Side-chain changes in a minibinder against a redoxin domain

The target was a redoxin domain-containing protein from Alphaproteobacteria.

Target sequence: MPALKPGQPLPRITLDMVDGGDLELGLATGQWQMLVVYRGRHCPRCKTYLSKLDRMQDAFAERGVRVVIASADPLVKAQADVAEFGWTLPCAYGLSEADMAALGLYISDPSSPQETDRRFAEPGLYVTNAEDQLHVVGLSNAASCRPDLDVVLDGIRGIQTKNLPVRGTVQ

Starting binder sequence: GLLETYRAMTEDEKDEYATLLKFYRRLRASRDANKRIAAQNPGLRPAADAQVGSNEYLMAQTMNDINLLLDRVRRR

Every structure and outcome described here came from prediction, and none from measurement.

The first step, F23Y, added a hydroxyl to a ring on the binder's second helix that lay against target P44, K47 and F85. The variant ranked about level with the starting design, which remained the current lead. Tyrosine kept that packing and hydrogen-bonded to the backbone of target R41, apparently for no net gain.

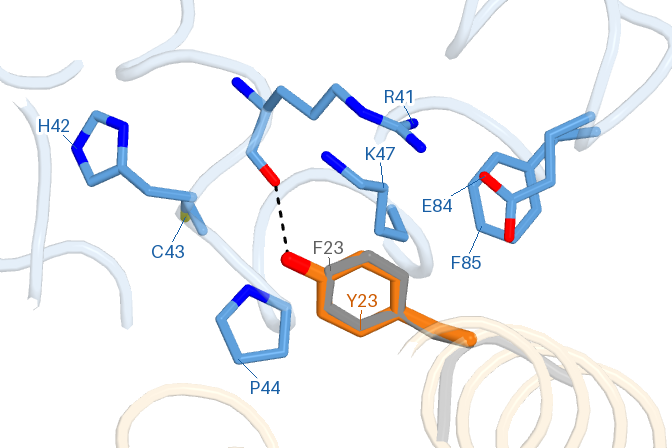
F23Y, with the old side chain in gray, the new in orange, and target residues including R41, P44, K47 and F85 in blue. In every panel, a dashed line is a polar contact in that particular model; only those that persist from model to model count as bonds in the text.

On the binder's third helix, Y57 hydrogen-bonded to target S111 and rested on Q114 and E115 in the same loop. The mutation Y57R was strongly disfavored by the calculation. No reliable pose emerged, so one can only infer that a flexible, charged chain was a poor substitute for the ring.

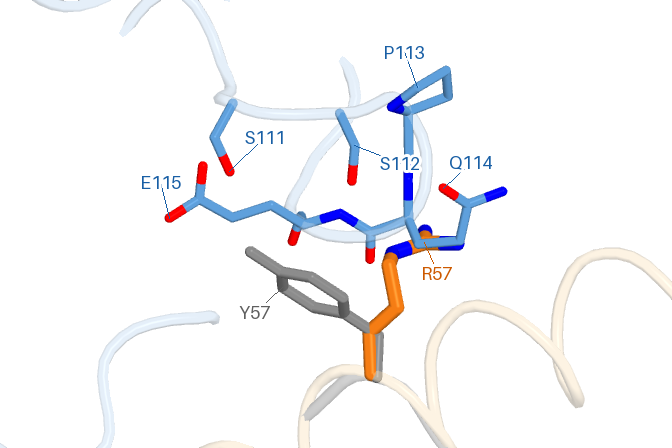
Y57R laid onto the earlier design's pose, beside target S111, Q114 and E115.

Y57I put a branched hydrocarbon in place of the same loop-binding tyrosine. It scored far below the current lead and could not be placed with confidence. Isoleucine probably lacked the reach and flat face that suited the target loop.

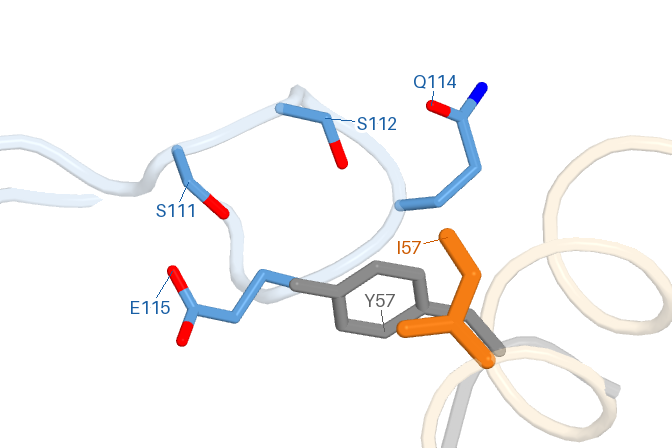
Y57I with target S111, S112, Q114 and E115.

D15E lengthened an acid on the binder's second helix that formed a salt bridge with target R55. Predicted binding was essentially unchanged. Glutamate preserved both the bridge and the packing against that arginine.

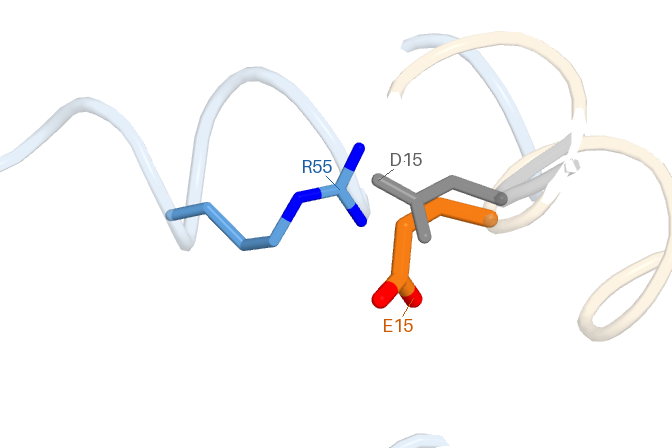
D15E beside target R55.

F23D exchanged the ring lying on target P44, K47 and F85 for a short acid. This was predicted to weaken binding greatly, and the modelled arrangement was uncertain. A possible charge pairing with target K47 seemingly could not replace the nonpolar packing.

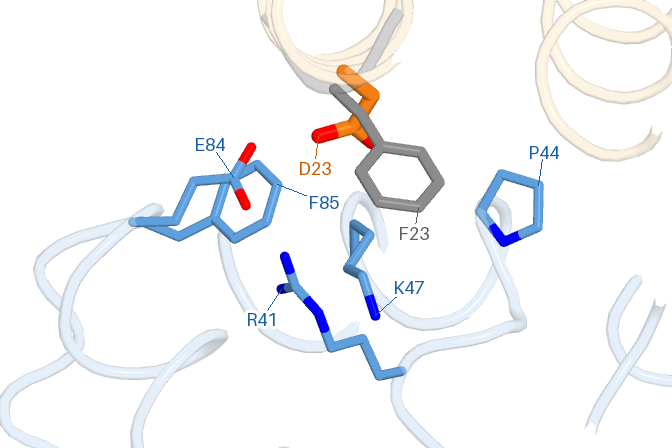
F23D overlaid on the earlier design's pose, with target P44, K47 and F85.

D65A removed a carboxylate on the binder's third helix that was paired with target R45. The ranking hardly moved. Alanine only grazed the arginine, suggesting that the salt bridge had contributed little overall.

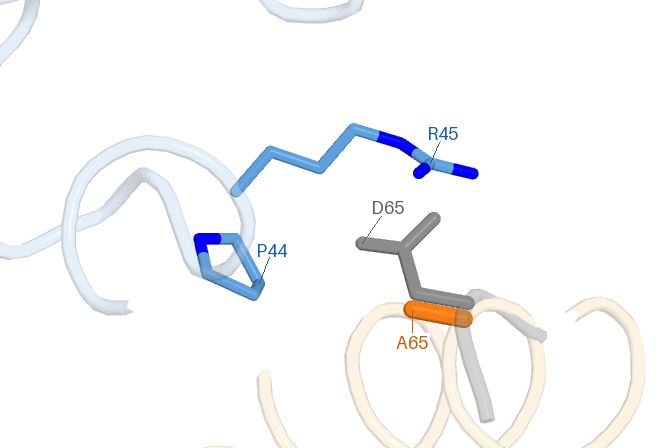
D65A near target P44 and R45.

D15H replaced the acid bridged to target R55 with a mostly neutral ring. The variant was predicted to bind more tightly and became the current lead. Histidine lay against the arginine without a salt bridge. It may cost less to strip of water than either acid, though the contacts alone did not explain the gain.

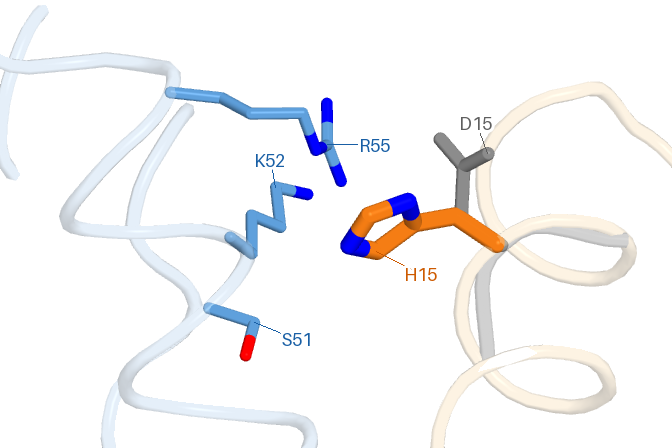
D15H with target S51, K52 and R55.

The next step, made with binder H15 in place, was S54N, at a third-helix serine that hydrogen-bonded to the backbone of target Q114. It ranked lower. Asparagine bonded to the backbone of both target Q114 and E115, so the contacts gave no clear reason for the loss. Perhaps the larger amide fitted only with strain.

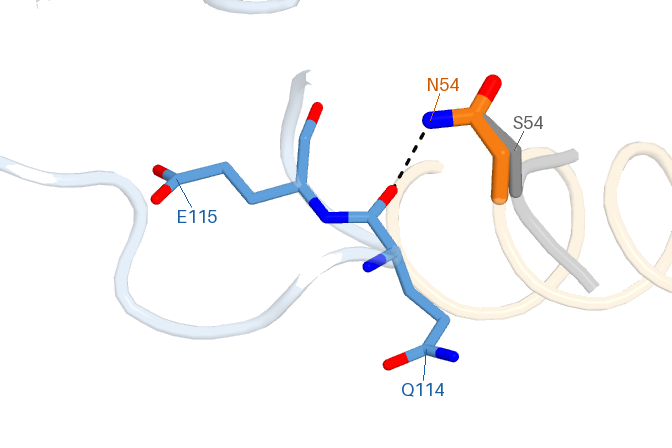
S54N next to target Q114 and E115.

R72K altered a third-helix arginine whose positive charge sat near that of target R45. The calculation had no real preference, and the arginine stayed. Lysine made no consistent contact with the target, implying that any repulsion relieved had been minor.

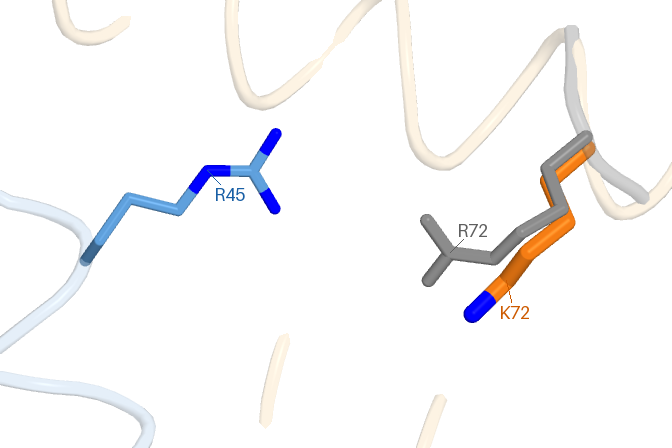
R72K and target R45.

F23Q put a neutral amide where the binder's ring met target P44, K47 and F85. It ranked far below the current lead, with no dependable pose. Since aspartate had also fared badly while tyrosine was tolerated, loss of the ring seemed a better explanation than charge.

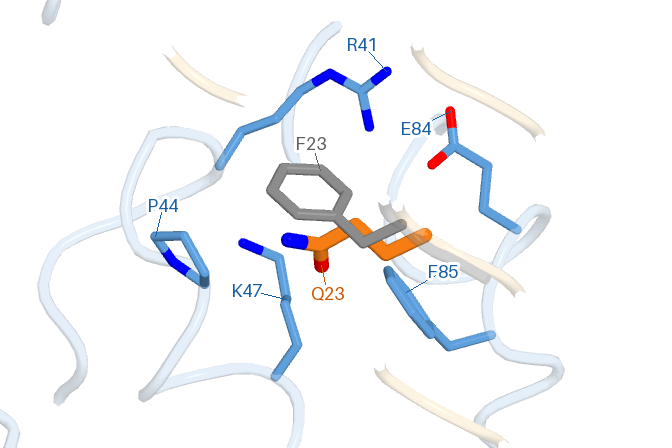
F23Q among target R41, P44, K47, E84 and F85.

T19W enlarged a second-helix threonine nestled against target K47, T48 and F85. The variant was predicted to bind much more weakly. Its placement was unresolved, but the indole was plausibly too bulky for the space between the helices.

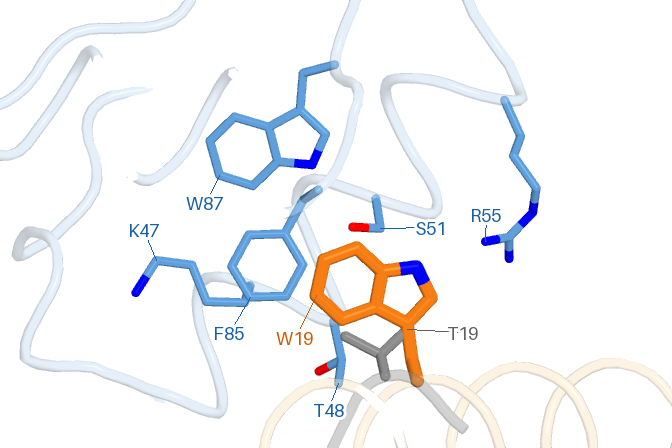
T19W with target residues including K47, T48, F85 and W87.

Y57L substituted leucine for the tyrosine that engaged target S111, Q114 and E115. It scored below the current lead, though less severely than arginine or isoleucine had in their steps. Leucine still touched target Q114 and E115, but the bond to S111 was gone, and binder K22 lost its packing on target F85. Leucine apparently mimicked the ring only in part and offered nothing in place of the hydroxyl.

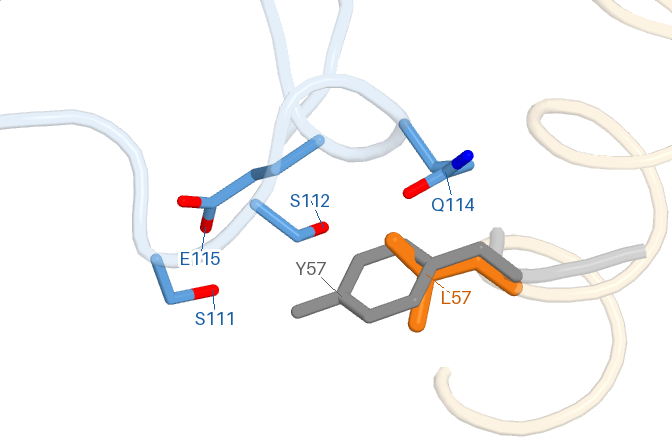
Y57L alongside target S111, S112, Q114 and E115.

T19V swapped a hydroxyl for a methyl on the threonine touching target K47, T48 and F85. The two designs scored alike, and threonine was retained. Valine met the same residues, which, taken with the tryptophan result, suggested that size mattered more than polarity here.

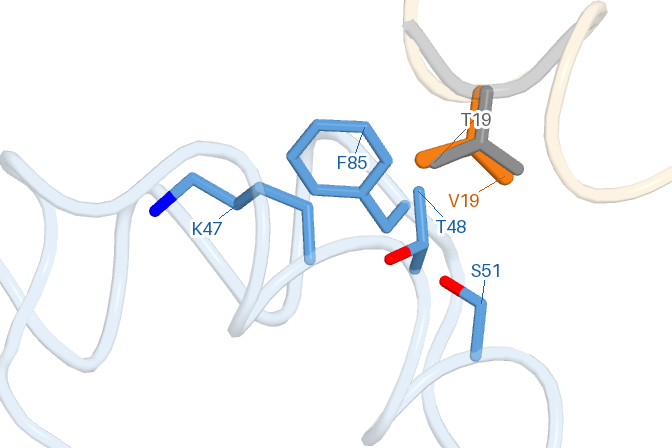
T19V facing target K47, T48, S51 and F85.

L20F introduced a ring at a second-helix leucine that contacted target P44 and T48. The calculation favored it, making it the current lead. Phenylalanine kept those neighbors and also reached target R45, probably covering more of the nonpolar surface that proline and the arginine's carbon chain offer.

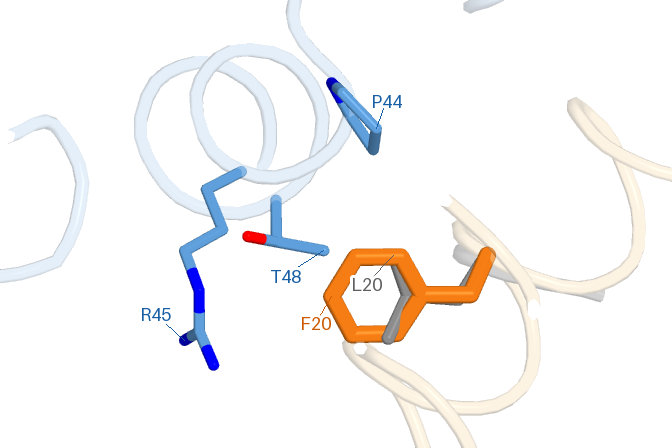
L20F against target P44, R45 and T48.

R26I changed a second-helix arginine that, in the current lead, packed and formed a salt bridge with target E84 while lying close to the like charge of target R41. The mutation was predicted to strengthen binding greatly and was carried forward. Isoleucine rested on target E84 and F85. Relief of repulsion and new hydrophobic contact likely outweighed the lost bridge, although this step could not separate the two.

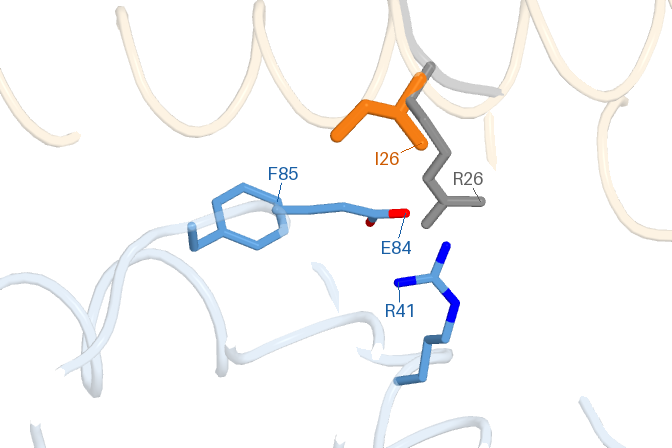
R26I with target R41, E84 and F85.

F20Y added a hydroxyl to the binder ring covering target P44, R45 and T48. It ranked about even with the current lead and was not adopted. Tyrosine touched target P44 and T48 but not R45, so the earlier gain over leucine may have owed more to the ring itself than to the arginine contact.

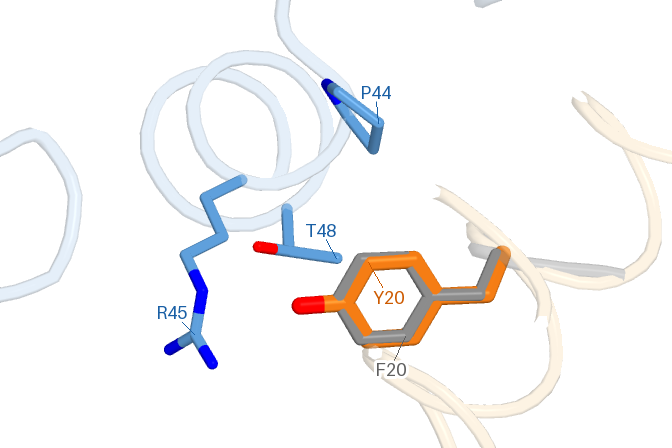
F20Y near target P44, R45 and T48.

I26H placed a polar ring where isoleucine leaned on target E84 and F85. It was disfavored by the calculation. Histidine hydrogen-bonded to target R41 and stayed against E84, but lost F85. Like arginine, it ranked below the residue that reached this phenylalanine, pointing to a role for nonpolar packing.

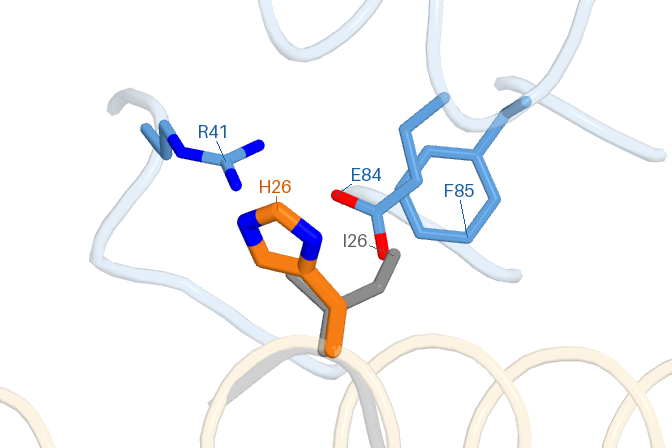
I26H beside target R41, E84 and F85.

The best design overall carried D15H+L20F+R26I. It ranked far higher than the start and had a confidently predicted interface.

Final binder sequence: GLLETYRAMTEDEKHEYATFLKFYRILRASRDANKRIAAQNPGLRPAADAQVGSNEYLMAQTMNDINLLLDRVRRR

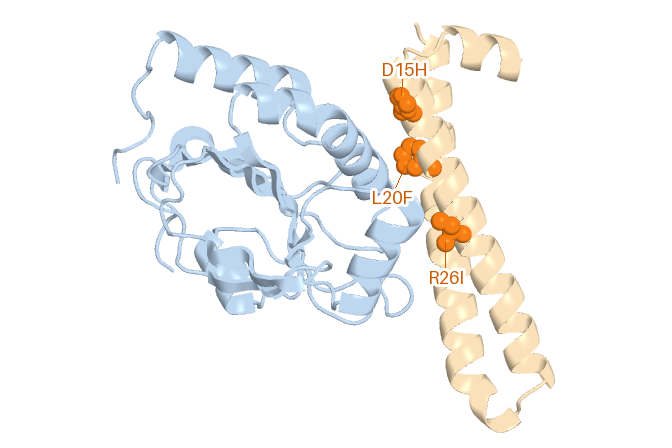
The final complex, with the target in pale blue, the binder in pale orange, and the side chains changed by D15H+L20F+R26I as orange spheres.

The predictions favored a binder whose second helix laid a largely nonpolar face over target P44, K47, T48 and F85. On the binder, that meant aromatic rings at positions 20 and 23, a small branched residue at 19 and isoleucine at 26, with histidine preferred to an acid at 15, opposite target R55. On the third helix, they favored tyrosine at 57 and serine at 54 against the target loop from S111 to E115, while the changes tried at binder positions 65 and 72 mattered little.

The changes to avoid, by these predictions, were a polar, nonaromatic residue at binder position 23, great bulk at 19, arginine or histidine at 26, asparagine at 54, and arginine or an aliphatic residue at 57. Well-fitted packing generally counted for more than an added hydrogen bond or a preserved salt bridge.